Target, L-dopachrome isomerase from Saitoella complicata: MPVVDLTVNFRISESAHLGRDLIKDLHAFSVETLKKPSKYMCVKINEHALMAFDGTFDPAFNLHITCLGVDVQQNKEIIAAYTKFLSEKFGLPGDRGYVRVVDPGRENIGPGFEEDARRYRHRECENQDTRNIM

Starting binder, a 121-residue nanobody: QVQLQESGGGVVGPGGSLRLACAFSGRTSSLNTAAWFRQTPGEERDFVAAIVLRSGNTSYGDFVEGRFTITRDNAKNTVNLQMNFLKPEDTADYYCAAGRVGFSKENADYWGQGTQVTVSS

Modelled complex:
Amino acid sequence: MPVVDLTVNFRISESAHLGRDLIKDLHAFSVETLKKPSKYMCVKINEHALMAFDGTFDPAFNLHITCLGVDVQQNKEIIAAYTKFLSEKFGLPGDRGYVRVVDPGRENIGPGFEEDARRYRHRECENQDTRNIM
Amino acid sequence: QVQLQESGGGVVGPGGSLRLACAFSGRTSSLNTAAWFRQTPGEERDFVAAIVLRSGNTSYGDFVEGRFTITRDNAKNTVNLQMNFLKPEDTADYYCAAGRVGFSKENADYWGQGTQVTVSS
Repeated sequence: MPVVDLTVNFRISESAHLGRDLIKDLHAFSVETLKKPSKYMCVKINEHALMAFDGTFDPAFNLHITCLGVDVQQNKEIIAAYTKFLSEKFGLPGDRGYVRVVDPGRENIGPGFEEDARRYRHRECENQDTRNIM
Repeated sequence: QVQLQESGGGVVGPGGSLRLACAFSGRTSSLNTAAWFRQTPGEERDFVAAIVLRSGNTSYGDFVEGRFTITRDNAKNTVNLQMNFLKPEDTADYYCAAGRVGFSKENADYWGQGTQVTVSS
């Protein structure tokens, strides 16, 4: 259940279509980088935030990644990969924002539908290896 | 402290091609993104294309539909717009812009004076 949540303090695009193309690029990059299925990926971009970094309003970002089954070594690689992607895609300097990767624990993330939640918990007891898929 | 000068506009028939150029001068090292916008009288400037100067990554407006290509030459401080399969609807003043990160006219710190493109039937 990866969530990739990018916030920037500038307007990214003039149109919804261009904005959706940028989302598609970030989504595809996230599938490859996080090694998670596209089916479970949620990607969003928040633009034009009132946000300062290092005491200035020059272009900046904040990237929050919620992802099950990541560890310290993977997080270092993930942070470096996203920093490069943002620099190449948007021209954002890597020192103008933070990339944060958090594993929330399986019990703290998932679909909110009550019937699916019951089935999910029951299946989890029967198959311990499914934790890393989401 | 940055000046932009467009060139290459003119008159062409439908289906024709033009190549616009934008030359940067002054303190260009702070520039991050360059772009082309176009405007018809009484309307707002529409996004045509943008390029991240450092990486070469490009983005295009919806109406471009693969017909235009933006390129850069950082050594010459130029950005070009190759325009193919031109339609009468492409008739407009074309403006070069440069400045901050992003692909919106709000992010442009510098503008050129514009170059006219006329596609006449």

The site combines helical target residues, including L18, L22 and E88 to F90, with loop residues, including F10 to E14 and P59. The binder's CDR3 lies along the F10 to E14 loop, its CDR2 meets L18 and E88 to F90, and its framework touches E14, H17 and L18. Numbering is sequential along each chain, with no antibody scheme applied. Nothing here is measured: all structures and effects on binding are computed. Each round mutates the incumbent, the best design so far.

In round 1, G102->L in CDR3 renders the binder less potent in the prediction. The glycine only grazes the target's F10, R11, I12 and F90, and the leucine variant cannot be placed reliably. The loop may need glycine's small size or backbone freedom here.

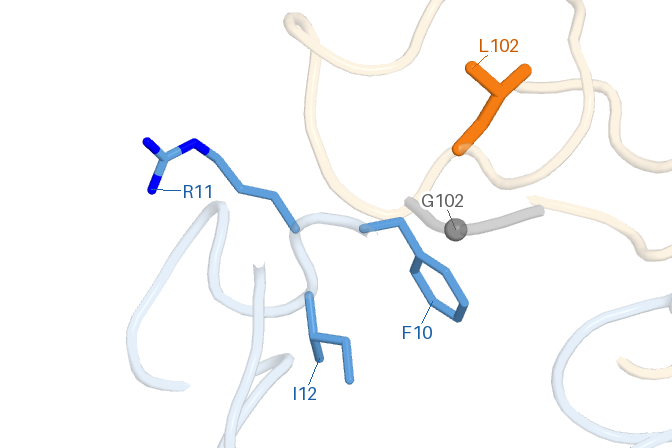
G102->L beside the target's F10, R11 and I12, with the old side chain in gray, the new in orange and target residues in blue. In every panel, a dashed line is a polar contact in that particular model; the text follows the consensus of the predictions, so the two can differ.

In the V101->L variant of round 2, the binder's predicted hold is much weaker. This CDR3 valine nestles among the target's nonpolar F10, P59, F90 and L92, whereas leucine yields no dependable structure. Both are hydrophobic, so length or branching probably matters.

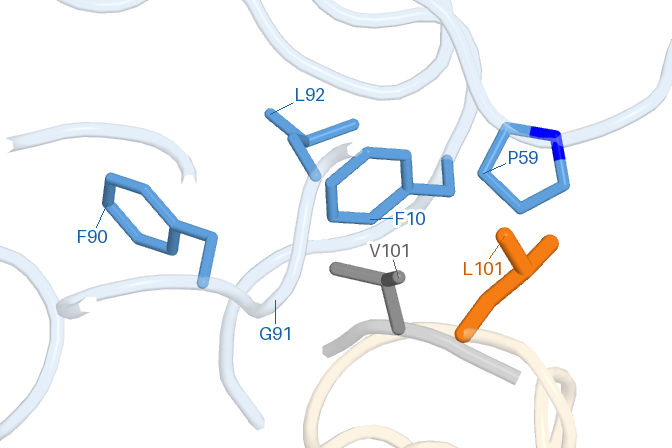
V101->L, overlaid on the earlier pose, with the target's F10, P59, F90 and L92.

Predicted affinity after V101->T, in round 3, stands below that of the incumbent. The variant's position on the target is uncertain. Threonine keeps valine's shape but swaps a methyl for a hydroxyl, which likely suits the nonpolar surroundings poorly.

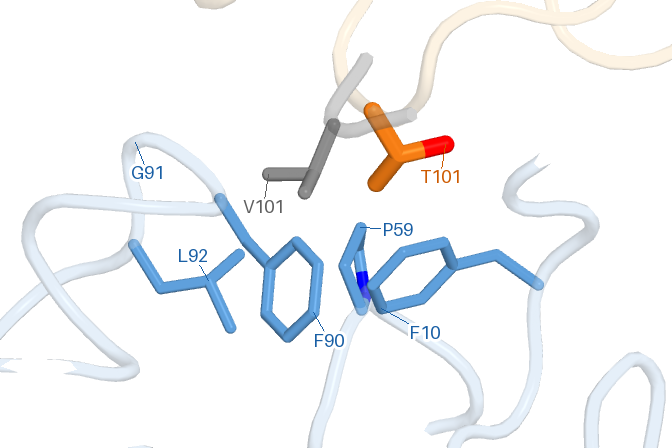
V101->T with the target's F10, P59, F90 and L92.

Round 4 tests S59->D in CDR2, and its computed affinity comes out behind the incumbent's. The serine rests against the target's L18; with aspartate, no clear binding mode emerges. A charge beside this leucine may be costly to strip of water.

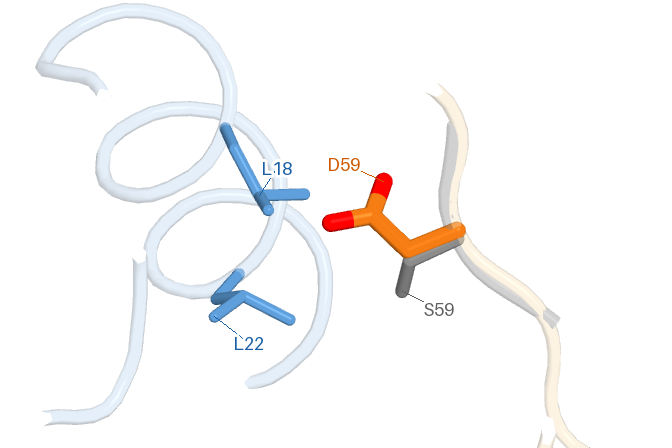
S59->D, overlaid on the earlier pose, with the target's L18 and L22.

The predicted outcome of V101->F, in round 5, is a large loss of binding. The model cannot settle on a complex, and the aromatic ring is probably too big for the hollow that valine occupies. The starting design remains the incumbent.

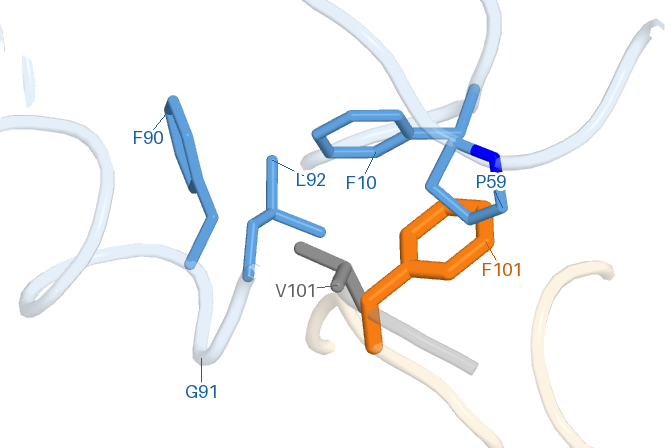
V101->F with the target's F10, P59, F90 and L92.

In round 6, S59->W renders the binder more potent by prediction. Where serine reaches only the target's L18, tryptophan spreads across L18, D21, L22 and K89 and hydrogen bonds to the K89 backbone. The indole seems to suit this helical surface by pairing a broad nonpolar face with a hydrogen bond donor.

Elsewhere, the binder's S104 gives up packing against the target's E14 and gains a backbone hydrogen bond with I12, while the binder's E106 comes close to the like-charged E14. This variant becomes the incumbent.

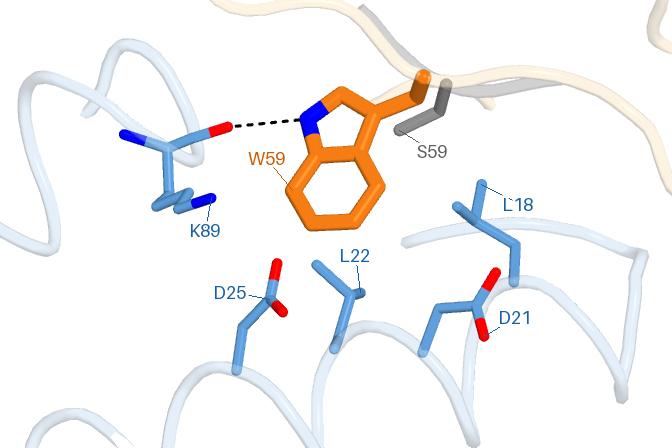
S59->W with the target's L18, D21, L22, D25 and K89.

Round 7 combines N32->H in CDR1 with S104->R, K105->G and E106->M in CDR3, and the modelled hold on the target is much weaker. In the incumbent, N32 brushes the target's G91, S104 hydrogen bonds to I12 and E14, the K105 backbone bonds to E14, and E106 forms a salt bridge with R11. The variant has no reliable placement. Trading that bridge for an arginine near R11 could hurt, but no single mutation can be blamed.

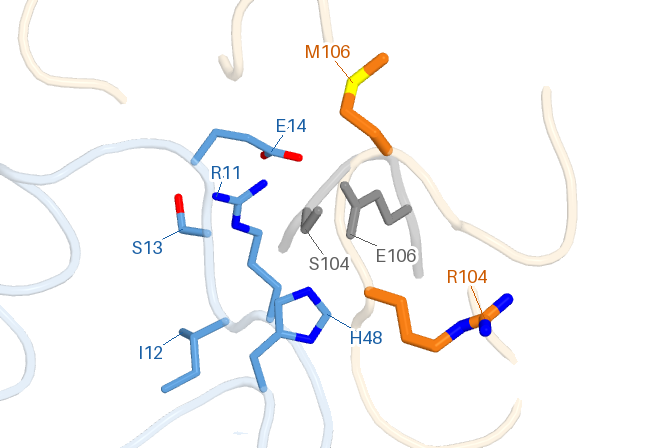
S104->R and E106->M, overlaid on the earlier pose, with the target's R11 to E14.

Computed affinity after F103->Y, in round 8, stands below the incumbent's. This CDR3 phenylalanine lies against the target's I12, L18 and F90 and shares a backbone hydrogen bond with I12. Tyrosine keeps F90 and bonds to the K89 backbone, but loses I12 and L18; the binder's S104 also loses its bond to I12. The hydroxyl appears to draw the ring away, loosening the pairing between the two backbones.

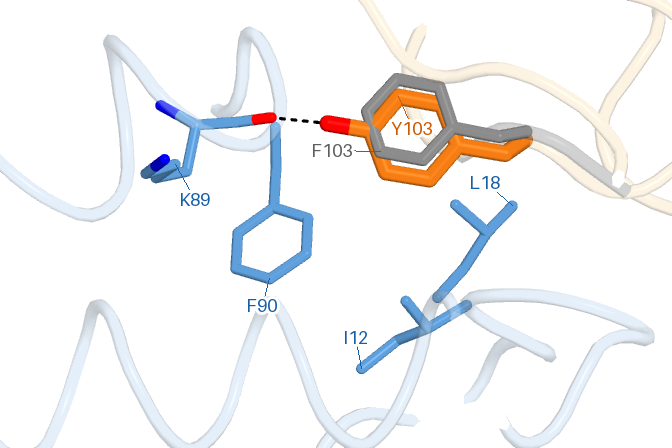
F103->Y with the target's I12, L18, K89 and F90.

Round 9 brings S29->D and T33->I in CDR1 together with R100->K and S104->G in CDR3, and predicted affinity comes out far ahead of the incumbent's. Position 29 has no lasting target contact before or after, and position 33 still only skims the target's F90. K100 lacks the salt bridge that R100 made to the target's D58. G104 keeps the backbone bond with I12 but sheds serine's contacts with R11 and E14, and the binder's V52 leaves F90.

These contacts do not explain the gain, and no single mutation can be credited. All four pass into the new incumbent.

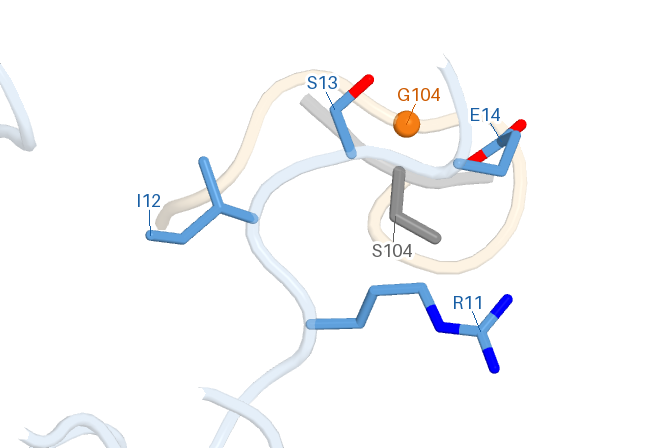
S104->G with the target's R11 to E14.

The expected outcome of G104->N, in round 10, is a steep loss of binding. Glycine bonds to the target's I12 through the backbone alone, and the asparagine variant finds no convincing fit. With the chains so close, a side chain larger than the earlier serine may crowd them.

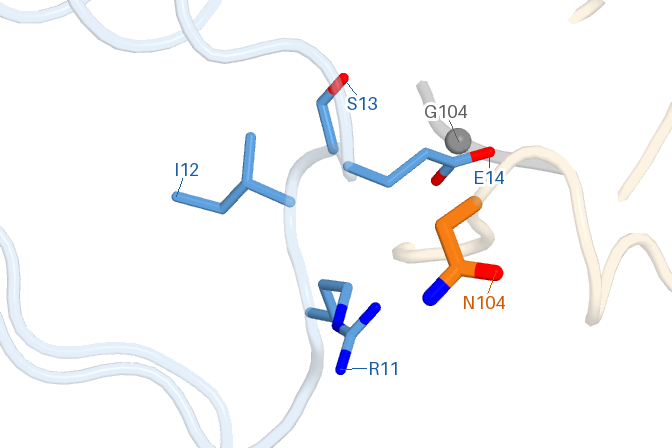
G104->N, overlaid on the earlier pose, with the target's R11 to E14.

In round 11, S55->E in CDR2 renders the binder far less potent in the model. Serine sits against the target's E88 and hydrogen bonds to its backbone, while the glutamate complex is poorly defined. Glutamate is longer, lacks the hydroxyl donor and may be repelled by E88.

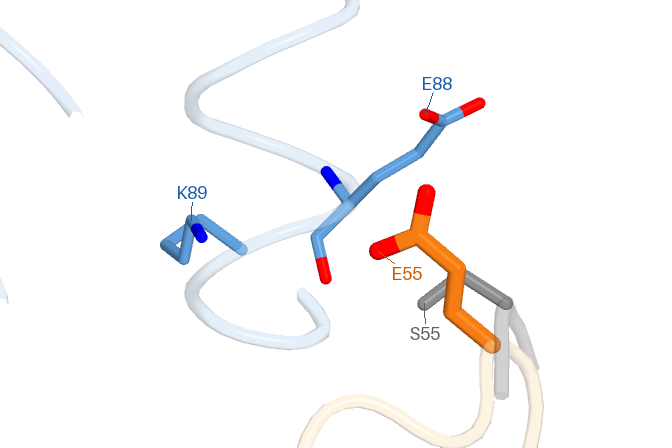
S55->E with the target's E88 and K89.

In the V101->S variant of round 12, the predicted hold is much weaker. Valine now contacts the target's F10 and P59, and the serine variant cannot be positioned with confidence. A small polar group presumably covers this hydrophobic patch badly.

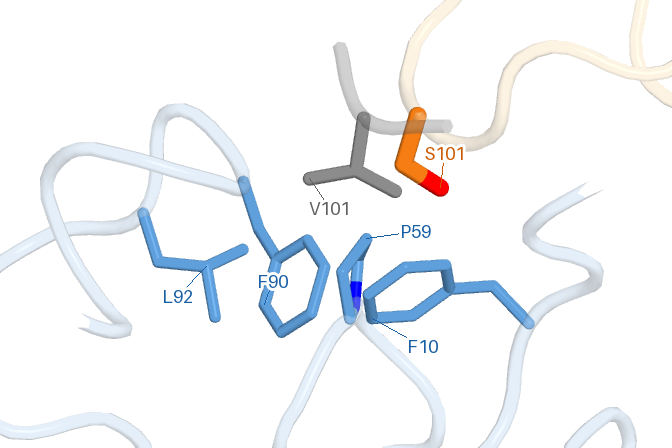
V101->S with the target's F10, P59, F90 and L92.

Round 13 applies F103->Y to the present incumbent, and modelled affinity stands far below it. Phenylalanine still engages the target's I12, L18 and F90, but this time tyrosine gives no trustworthy arrangement. Again, the nonpolar niche seems ill suited to a hydroxyl.

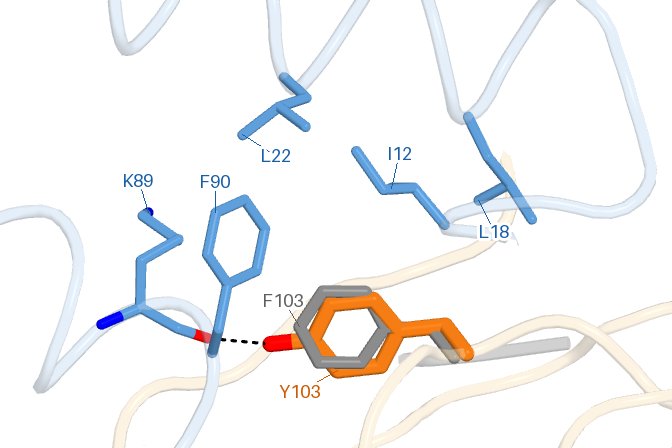
F103->Y with the target's I12, L18, L22, K89 and F90.

The computed affinity of N57->S, in round 14, comes out ahead of the incumbent's. This CDR2 asparagine leans on the target's K89; serine keeps that contact and adds a hydrogen bond to the E88 backbone. The shorter side chain probably puts its donor at a better distance. The variant takes over as incumbent.

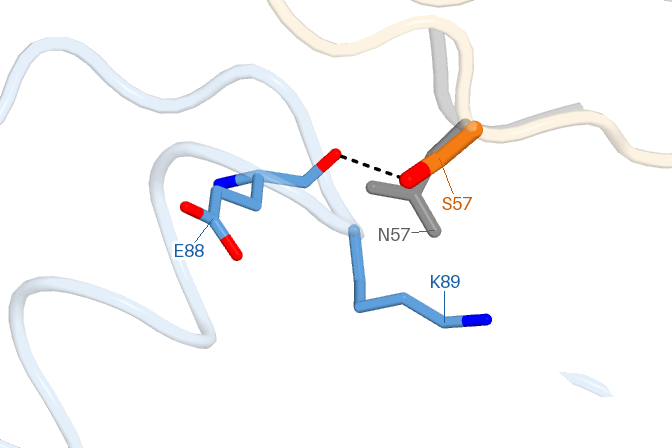
N57->S with the target's E88 and K89.

Round 15 makes S55->D, S57->D, G102->D and F103->L, and the predicted outcome is a large loss of binding. In the incumbent, both serines bond to the target's E88 backbone, G102 lightly touches F10 and I12, and F103 lies among I12, L18 and F90. The variant's placement is unresolved. Acids beside E88, crowding at 102 and the missing ring are all plausible causes, which this round cannot separate.

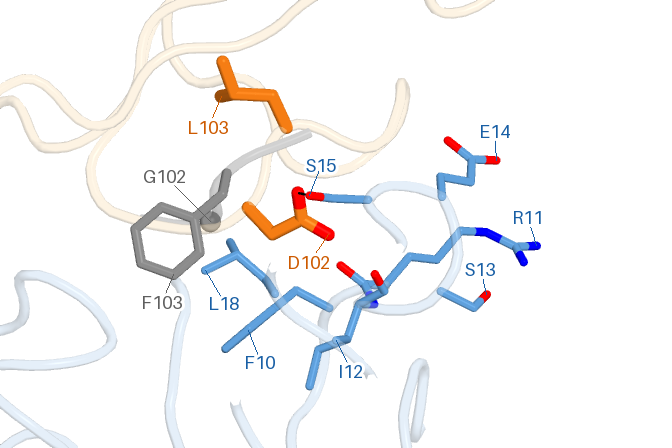
G102->D and F103->L with the target's F10 to S15 and L18.

In round 16, V52->I and S55->N in CDR2, with K105->R and N107->A in CDR3, render the binder much less potent by prediction. Beforehand, V52 touches the target's G91, while S55, K105 and N107 hydrogen bond to E88, E14 and R11, respectively. No credible complex emerges afterward. Alanine cannot make a side-chain hydrogen bond and the other replacements add bulk, but their individual effects are unknown.

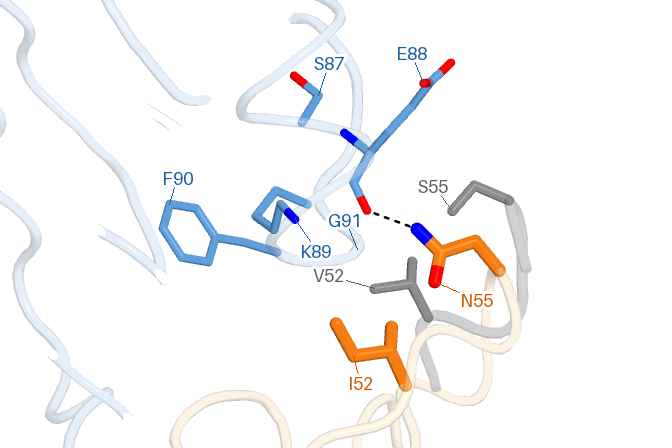
V52->I and S55->N with the target's S87 to G91.

The best design overall is that of round 14, carrying S29->D, T33->I, N57->S, S59->W, R100->K and S104->G. Its predicted binding is far better than that of the start, and its interface is modelled with confidence.

Final sequence: QVQLQESGGGVVGPGGSLRLACAFSGRTDSLNIAAWFRQTPGEERDFVAAIVLRSGSTWYGDFVEGRFTITRDNAKNTVNLQMNFLKPEDTADYYCAAGKVGFGKENADYWGQGTQVTVSS

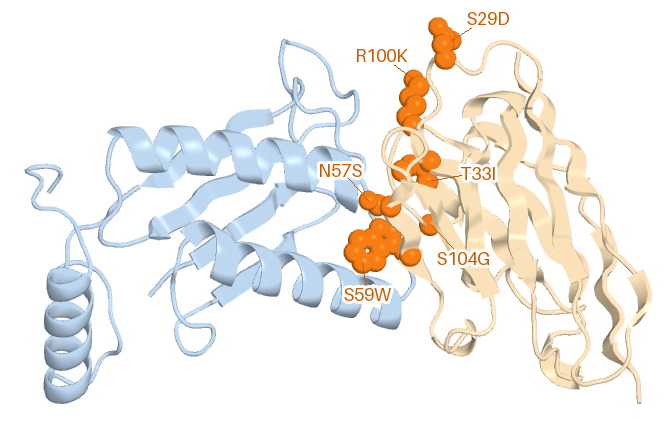
The final complex, with the target in pale blue, the binder in pale orange and side chains that differ from the start as orange spheres.

Against this target's helices, the predictions favor a large aromatic at binder position 59, where tryptophan covers the surface around L18 and L22 and bonds to the K89 backbone. They favor small hydroxyl donors at binder positions 55 and 57, facing the target's E88 backbone.

In CDR3, they favor valine at 101 against the target's F10 and P59, phenylalanine at 103 among I12, L18 and F90, and glycines at 102 and 104, where room seems scarce. The best design also retains hydrogen bonds from its K105 and N107 to the target's E14 and R11, and a salt bridge from its E106 to R11, although none is tested alone. The changes to avoid, by these predictions, are acids at binder positions 55 and 59, larger or polar residues at 101, a hydroxyl on the ring at 103, and bulk at 102 or 104.